Reading mutations in an antibody against a YorD domain protein

The target is a bacteriophage SP-beta YorD domain-containing protein from Aneurinibacillus: MVIQVHRVDKDGFYMEPVLIEQNDVIEDENIVTIDPPEGLYKPRWLDGEWLEGLTSEEIEEIKKTVPQEPDPIEQLQAENAALMMQVAQLEAKNEQQAGDTAFLILKNVELEAQATQTAQEQASLLMELTMKGVL

The starting antibody Fv, numbered sequentially along each chain, is: VH: QVQLVQSGAEVKKPGSSVKVSCKASGGIYSYYSISWVRQAPGQGLEYLGWIELENGTTKYNEKFKGRVTITADKSTSTAYMELSSLRSEDTAVYYCARPLYGPGPGGGLYYWGQGTMVTVSS VL: DVVMTQSPLSLPVTLGQPASISCRSSQSLVYTNGNNLLYWFQQRPGQSPRRLIYKASNRDSGVPDRFSGSGSGTDFTLKISRVEAEDVGVYYCMQARLILETFGQGTKLEIK

A model of the two together, with the target as the first chain:
């Protein structure tokens, strides 16, 4: 079974993970078999325990590595608002297209009525010509 | 908040090499690691290697050992990945990523760069 | 190397229905504090991966609560309670218990 142990430098600072077989004999004094706790910024092995190697001031400075930005909740709220505006714009465009479609349908109905009237006039003319023996 | 900004897309010929940069934006350089991951078109994520920025210690995926070289410049908080002897199957998007905390376990790859497309064609 | 195996590799889902993705590791991902160092990522088309779940069951900030992770040891599951259109993409599990981190093959979620 392969397990992960930890190499430190001469001052105890974390250098690299090392993979060994579970039963391997460890002769290197800079290999630490005790796992560091999660959440350390700069793990340091000192006096039989893992410690945070950065000061509180350094950690606070790391947390300020970029210009102040809105927290994640505020960012999500802004994104949601923008998406809602985009949806409203698409809905307005959809309503406009529906209106355009309705207009074209009315135009088609008018054209059909004109065609029907033309067909009726042609039929009346044909009947008149037939009655007079022309056709 | 940490941002990882990568260098731009590259078009390369077989047999050449490519070097992609990854810069962590922000203030004081933190003691952390950078991982490199690639993704060929339509394929999954493949881990290439890892570097600890403070001391320069590296670990490489054995599949790529000998062709991948990962370096870092801690004064600029920039990591570099160089892939040599390029082949057509190296065409992929290359990502850098880092955990939330230092080089120890438990951070998972939280911050990701935007990716760098490397195209290898004759 | 720790082998990560996902199933299914392709997951067509009807909008509003649940989805479940399985991830199995070749060895235990349990850390000494009891946490499982297993992570879930979402990759939407054309984007970088985004972490959804850390340490098997914890949602990252800004991840909708319809996503949940569960499991321990070697068997893990990502669930989406009600799939939405924006959930389309590829989902990966990743272990971070042993260097070098390894990913599952990916599960492509599509709306059918």
């Amino acid at each position: 079974m392969v397990i992960q142990v930890h190499r430190v430098d001469k001052d105890g600072f974390y250098m690299e993970p090392v993979l060994i077989e579970q039963n391997d004999v460890i002769e290197d004094e800079n290999i630490v078999t005790i796992d560091p706790p999660e959440g350390l910024y700069k793990p340091r092995w000192l006096d039989g325990e893992w410690l945070e190697g950065l000061t509180s001031e350094e950690i606070e400075e790391i947390k300020k590595t970029v210009p102040q930005e809105p927290d994640p909740i505020e960012q999500l709220q802004a994104e949601n608002a923008a998406l809602m505006m985009q949806v409203a714009q698409l809905e307005a465009k959809n309503e406009q297209q529906a209106g355009d479609t309705a207009f074209l349908i009315l135009k088609n109905v008018e054209l059909e009525a004109q065609a029907t009237q033309t067909a009726q006039e042609q039929a009346s003319l044909l009947m008149e010509l037939t009655m007079k023996g022309v056709l | 908040q940490v941002q990882l900004v990568q260098s731009g897309a590259e078009v390369k010929k077989p047999g050449s090499s490519v070097k992609v940069s990854c810069k962590a934006s922000g203030g004081i350089y933190s003691y952390y690691s950078i991982s490199w991951v690639r993704q060929a078109p339509g394929q999954g994520l493949e881990y290439l290697g890892w570097i600890e920025l403070e001391n320069g210690t590296t670990k490489y995926n054995e599949k790529f050992k000998g062709r991948v070289t990962i370096t870092a410049d801690k004064s600029t908080s920039t990591a570099y990945m160089e892939l040599s002897s390029l082949r057509s199957e190296d065409t992929a998007v290359y990502y850098c990523a880092r955990p939330l905390y230092g080089p120890g376990p438990g951070g998972g790859l939280y911050y990701w760069g935007q990716g760098t497309m490397v195209t290898v064609s004759s | 190397d720790v082998v990560m195996t996902q199933s299914p590799l392709s997951l067509p889902v009807t909008l509003g229905q649940p989805a479940s993705i399985s991830c199995r590791s070749s060895q235990s991902l349990v850390y000494t504090n009891g946490n499982n160092l297993l992570y879930w990522f979402q990759q939407r088309p054309g984007q970088s991966p985004r972490r959804l779940i850390y340490k098997a069951s914890n949602r990252d900030s800004g991840v909708p609560d319809r996503f949940s992770g569960s499991g321990s040891g070697t068997d893990f599951t990502l669930k989406i309670s009600r799939v939405e259109a924006e959930d389309v993409g590829v989902y990966y599990c990743m272990q971070a218990r042993l260097i070098l981190e390894t990913f599952g093959q990916g599960t492509k979620l599509e709306i059918k």

All structures and binding outcomes here are computed predictions, and none comes from an assay.

Is the heavy-chain G104->Y variant better, worse or the same for binding, compared with the starting design? Better, by prediction. Glycine in this CDR-H3 position only grazes target Y14 and P43, whereas tyrosine lies against target H6, Y14 and P36, probably filling space that glycine leaves empty. The binder shifts, moving heavy-chain P105 from target P36 to P17 and breaking a backbone hydrogen bond to target L40. This variant becomes the template, the best design so far, on which the next trial builds.

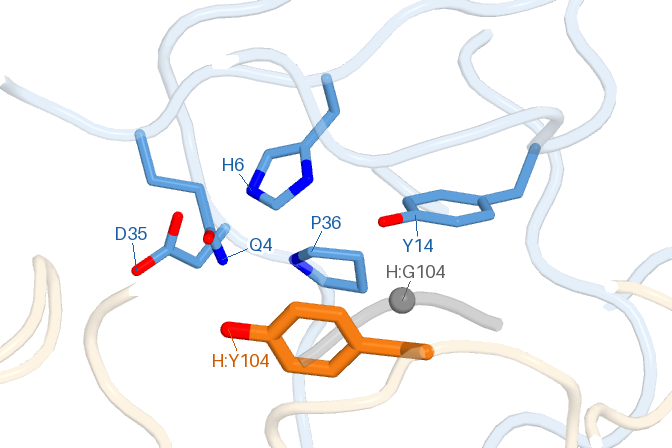
Heavy-chain G104->Y near target H6, Y14 and P36, with the old residue gray, the new one orange and target residues blue. Each close-up shows one of several predicted models, with close polar atoms joined by dashes; the description keeps to bonds found in a majority of the models.

Would you expect heavy-chain Y31->D / light-chain T32->V to loosen the template's hold? Yes, the predicted hold loosens greatly. In the template, heavy-chain Y31 rests on target K42 and L54, and light-chain T32 brushes target T33, I34 and D35. The variant cannot be placed reliably. Losing the ring's packing is a plausible cause, but the two mutations cannot be judged separately.

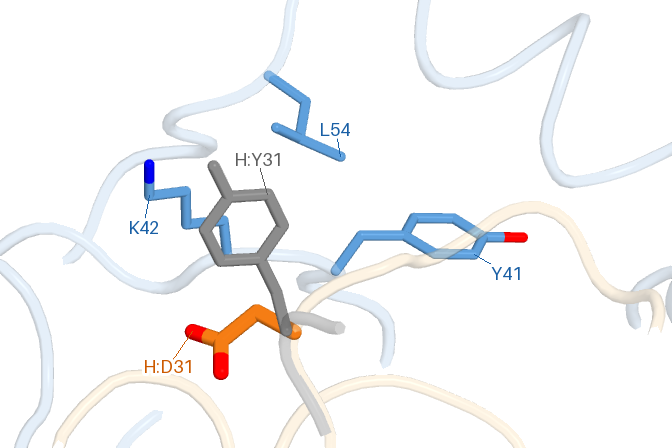
Heavy-chain Y31->D beside target Y41, K42 and L54.

Which binds more tightly, the template or the light-chain T32->S / L98->S variant? The template, by a wide computed margin. Light-chain L98 in CDR-L3 nestles against target I3, Q4 and L19, a surface that a small polar serine would probably cover poorly. However, light-chain T32 also loses a methyl group, and there is no trustworthy model of the new contacts.

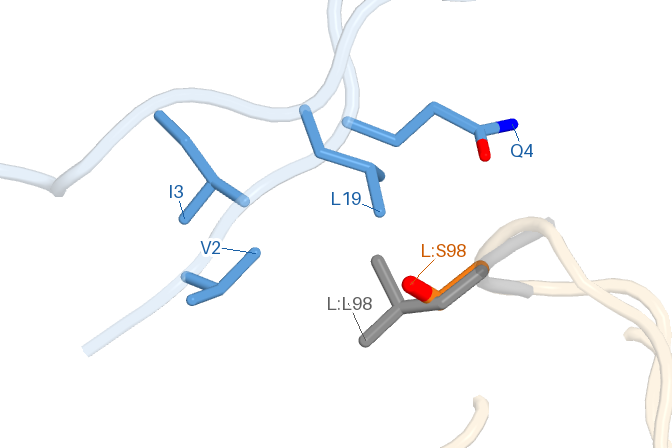
Light-chain L98->S beside target V2, I3, Q4 and L19.

Does heavy-chain Y31->W / light-chain R97->N reduce the binder's grip? Yes, the predicted grip is much reduced. Tryptophan puts a bulkier ring where tyrosine meets target K42 and L54, while asparagine removes the charge of a residue whose backbone hydrogen-bonds to target Q4. Either could matter, and the variant's position is too uncertain to say more.

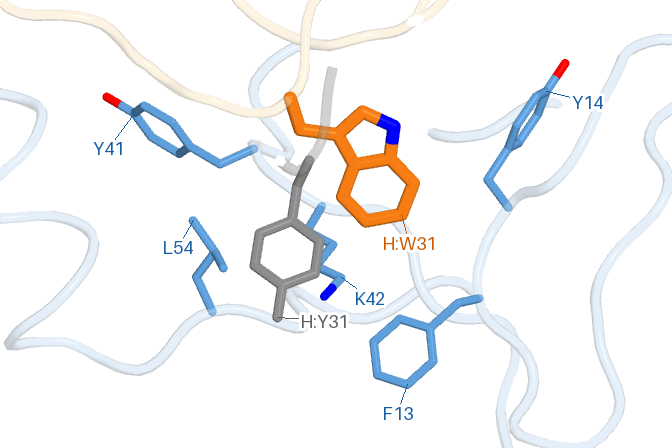
Heavy-chain Y31->W with target Y14, Y41, K42 and L54.

How would binding shift if the template took on heavy-chain L100->V? It is predicted to weaken. The leucine has no stable target contact, and valine gains one with target Q68. Yet the binder moves, and despite new hydrogen bonds it loses packing on target P17 and I3. The leucine may support the shape of CDR-H3 in a way that the shorter, beta-branched valine cannot.

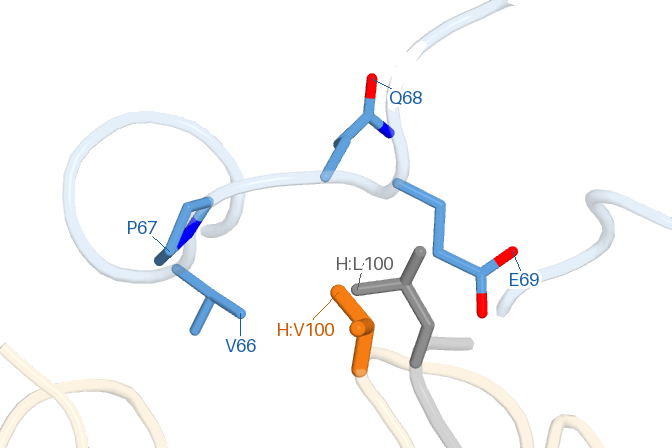
Heavy-chain L100->V near target V66, P67, Q68 and E69.

Does heavy-chain Y29->N / P103->A damage the interface? Yes, modelled binding suffers. Heavy-chain Y29 hydrogen-bonds to the backbone of target Y41 and leans on Y41 and I62, while asparagine finds no lasting partner. Heavy-chain P103 fits against target Y14 and P43, while alanine merely skims target Y41. Two rings vanish together, so lost packing is a likely explanation, though neither mutation can take the blame alone.

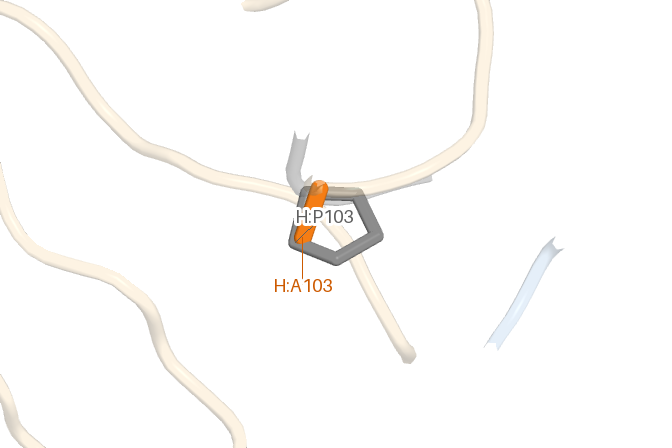
Heavy-chain P103->A, with no target residue near enough to draw.

Is heavy-chain Y104->F better than the template, worse or the same? Worse, in the prediction. Phenylalanine lacks only the hydroxyl and meets the same target residues, H6, Y14 and P36. The binder shifts and even adds contacts elsewhere, so the contacts do not explain this result.

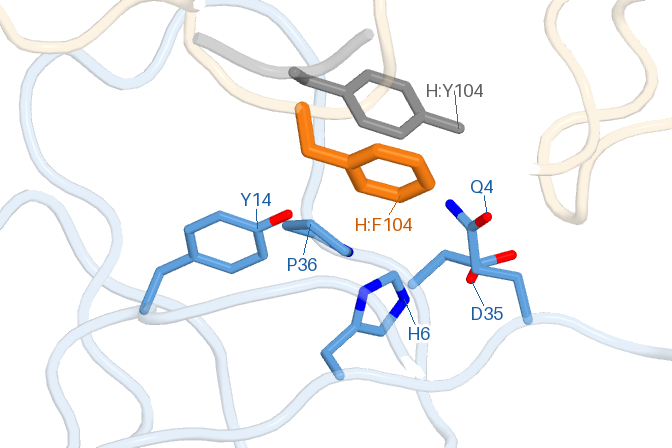
Heavy-chain Y104->F among target H6, Y14 and P36.

Would you expect light-chain I99->L to loosen the hold? Yes, the computed hold loosens. Both residues hydrogen-bond through their backbone to target Q4 and touch target P17, but only isoleucine also packs against target L19. These side chains are the same size, which suggests that the position of the branch matters here.

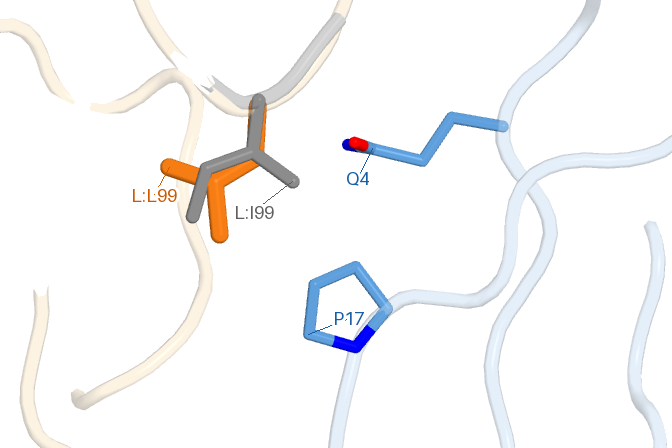
Light-chain I99->L beside target Q4 and P17.

Compare heavy-chain Y31->T / P105->G with the template: which binds more tightly? The template is predicted to. Threonine gives up the tyrosine's contacts with target K42 and L54, and glycine trades the proline's packing on target P17 for a glancing touch on E38. Heavy-chain K59 also stops packing against target P17. Less buried surface and a floppier CDR-H3 could both contribute.

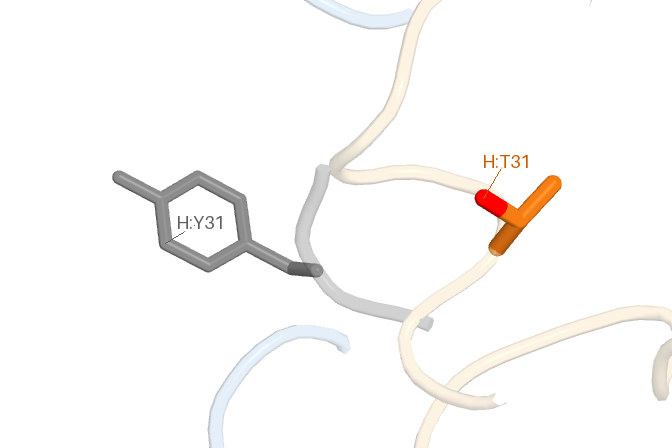
Heavy-chain Y31->T, with no target residue within drawing range.

Does heavy-chain E52->N / N55->Y reduce how well the binder holds on? No, the predicted hold becomes firmer. The old CDR-H2 residues make only faint contact around target M15. Now heavy-chain N52 hydrogen-bonds to that residue's backbone, while heavy-chain Y55 covers target D9 and M15 and hydrogen-bonds to D9. Heavy-chain T57 and G102 also gain hydrogen bonds to the target backbone. An amide can donate a hydrogen bond where a carboxylate cannot, and a ring offers more surface, so either mutation may help. Both pass into the template.

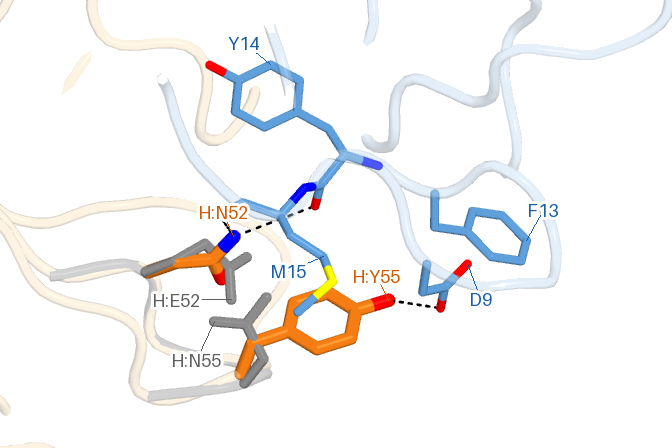
Heavy-chain E52->N / N55->Y with target D9, F13, Y14 and M15.

How would binding shift with heavy-chain Y55->F / light-chain Y31->D? It is expected to strengthen. Phenylalanine forfeits the hydrogen bond to target D9 but spreads across D9, F13, Y14 and M15, a largely nonpolar patch. The light-chain aspartate loses the tyrosine's hydrogen bonds to the backbone of target Q4 and T33, and sits near the like-charged target D35. Its neighbor, light-chain T32, nevertheless gains hydrogen bonds and packing with D35. The gains apparently outweigh the costs, and the pair joins the template with their separate effects unknown.

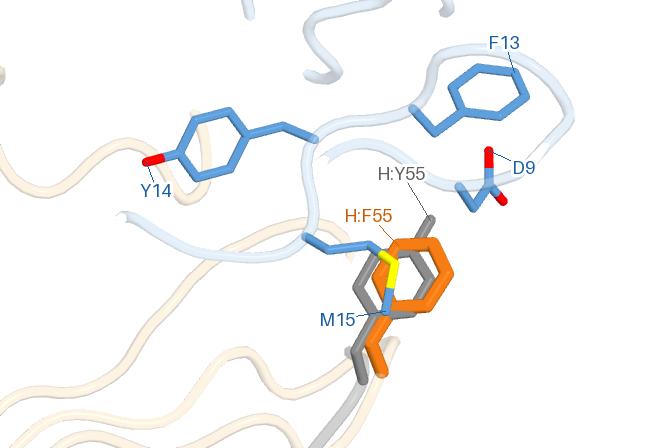
Heavy-chain Y55->F with target D9, F13, Y14 and M15.

Can you tell whether heavy-chain Y104->G / light-chain T32->S damages the interface? It does, as predicted binding suffers. Glycine abandons the ring's packing on target H6, Y14 and P36, and heavy-chain P105 moves from target P17 toward H6 and P36. Serine keeps the threonine's hydrogen bonds to target D35 but loses its packing. The first trial suggests that the missing ring accounts for at least part of the decline.

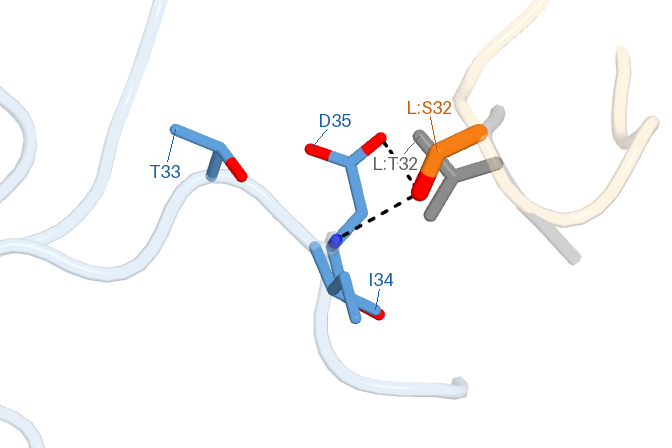
Light-chain T32->S beside target T33, I34 and D35.

Is heavy-chain Y101->L / Y104->F better, worse or the same? About the same, as computed, so the template stays. Leucine keeps the contacts with target G39 and Y41 but drops E38, and phenylalanine still meets target H6, Y14 and P36. The backbone hydrogen bond to target L40 disappears, while new contacts form with target E61, P67 and P70. Since heavy-chain Y104->F alone does worse in an earlier template, its effect may depend on its surroundings or be offset here.

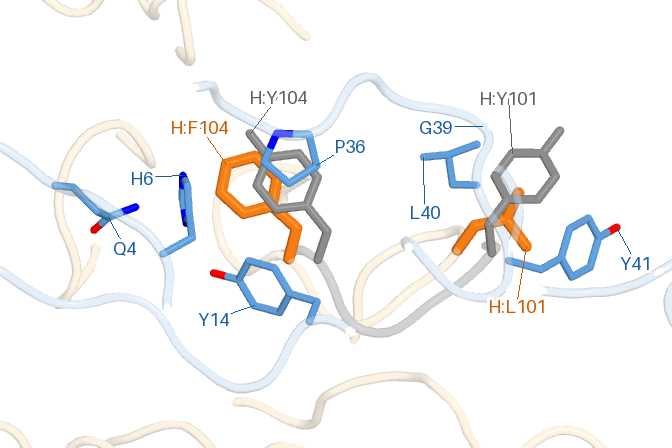
Heavy-chain Y101->L / Y104->F with target H6, Y14, P36, G39 and Y41.

Would you expect heavy-chain Y104->R to loosen the hold? Yes, the modelled hold loosens. Arginine retains contact with target P36 and forms a salt bridge with target E38, but leaves H6 and Y14. The new charge pair seemingly cannot repay the loss of packing among aromatic rings.

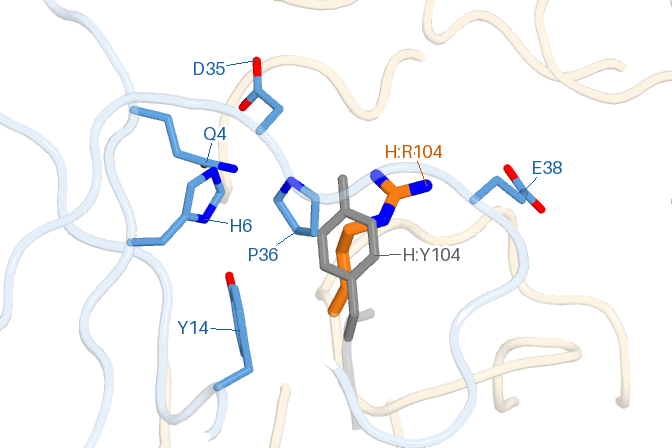
Heavy-chain Y104->R among target H6, Y14, P36 and E38.

The best design overall carries heavy-chain E52->N / N55->F / G104->Y and light-chain Y31->D, and is predicted to bind far better than the start: VH: QVQLVQSGAEVKKPGSSVKVSCKASGGIYSYYSISWVRQAPGQGLEYLGWINLEFGTTKYNEKFKGRVTITADKSTSTAYMELSSLRSEDTAVYYCARPLYGPYPGGGLYYWGQGTMVTVSS VL: DVVMTQSPLSLPVTLGQPASISCRSSQSLVDTNGNNLLYWFQQRPGQSPRRLIYKASNRDSGVPDRFSGSGSGTDFTLKISRVEAEDVGVYYCMQARLILETFGQGTKLEIK

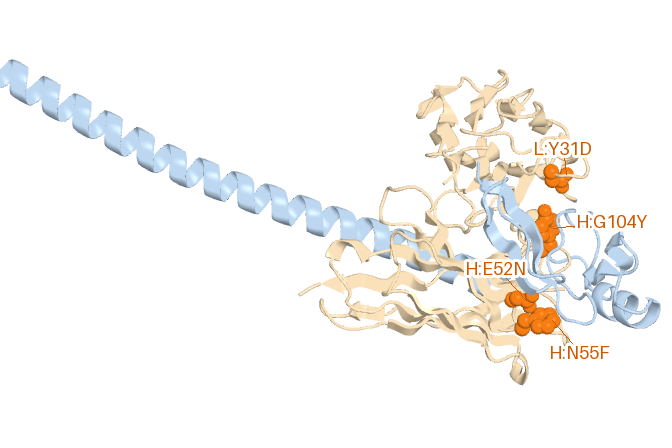
The whole final complex, with the target pale blue, the binder pale orange and side chains that differ from the start as orange spheres.

Against this target, the predictions favor rings around target Y14: tyrosine at heavy-chain 104, also reaching target H6 and P36, and phenylalanine at heavy-chain 55, with asparagine at heavy-chain 52 bonding to the target backbone. They prefer isoleucine at light-chain 99, against target P17 and L19, and leucine at heavy-chain 100. Paired mutations suggest, less firmly, keeping heavy-chain Y29, Y31, P103 and P105 and light-chain L98 for packing, along with light-chain T32 and R97, which engage target D35 through hydrogen bonds and a salt bridge, respectively.

The final model also has contacts that no trial tests. Heavy-chain K59 and light-chain K55 form salt bridges with target E16 and E38, heavy-chain W50 rests on target E16 and P17, and nonpolar heavy-chain framework residues meet a target helix around M85. The predictions disfavor glycine or arginine at heavy-chain 104, generally discourage trading packed rings for small side chains, and warn against assuming that a similar side chain will serve equally well.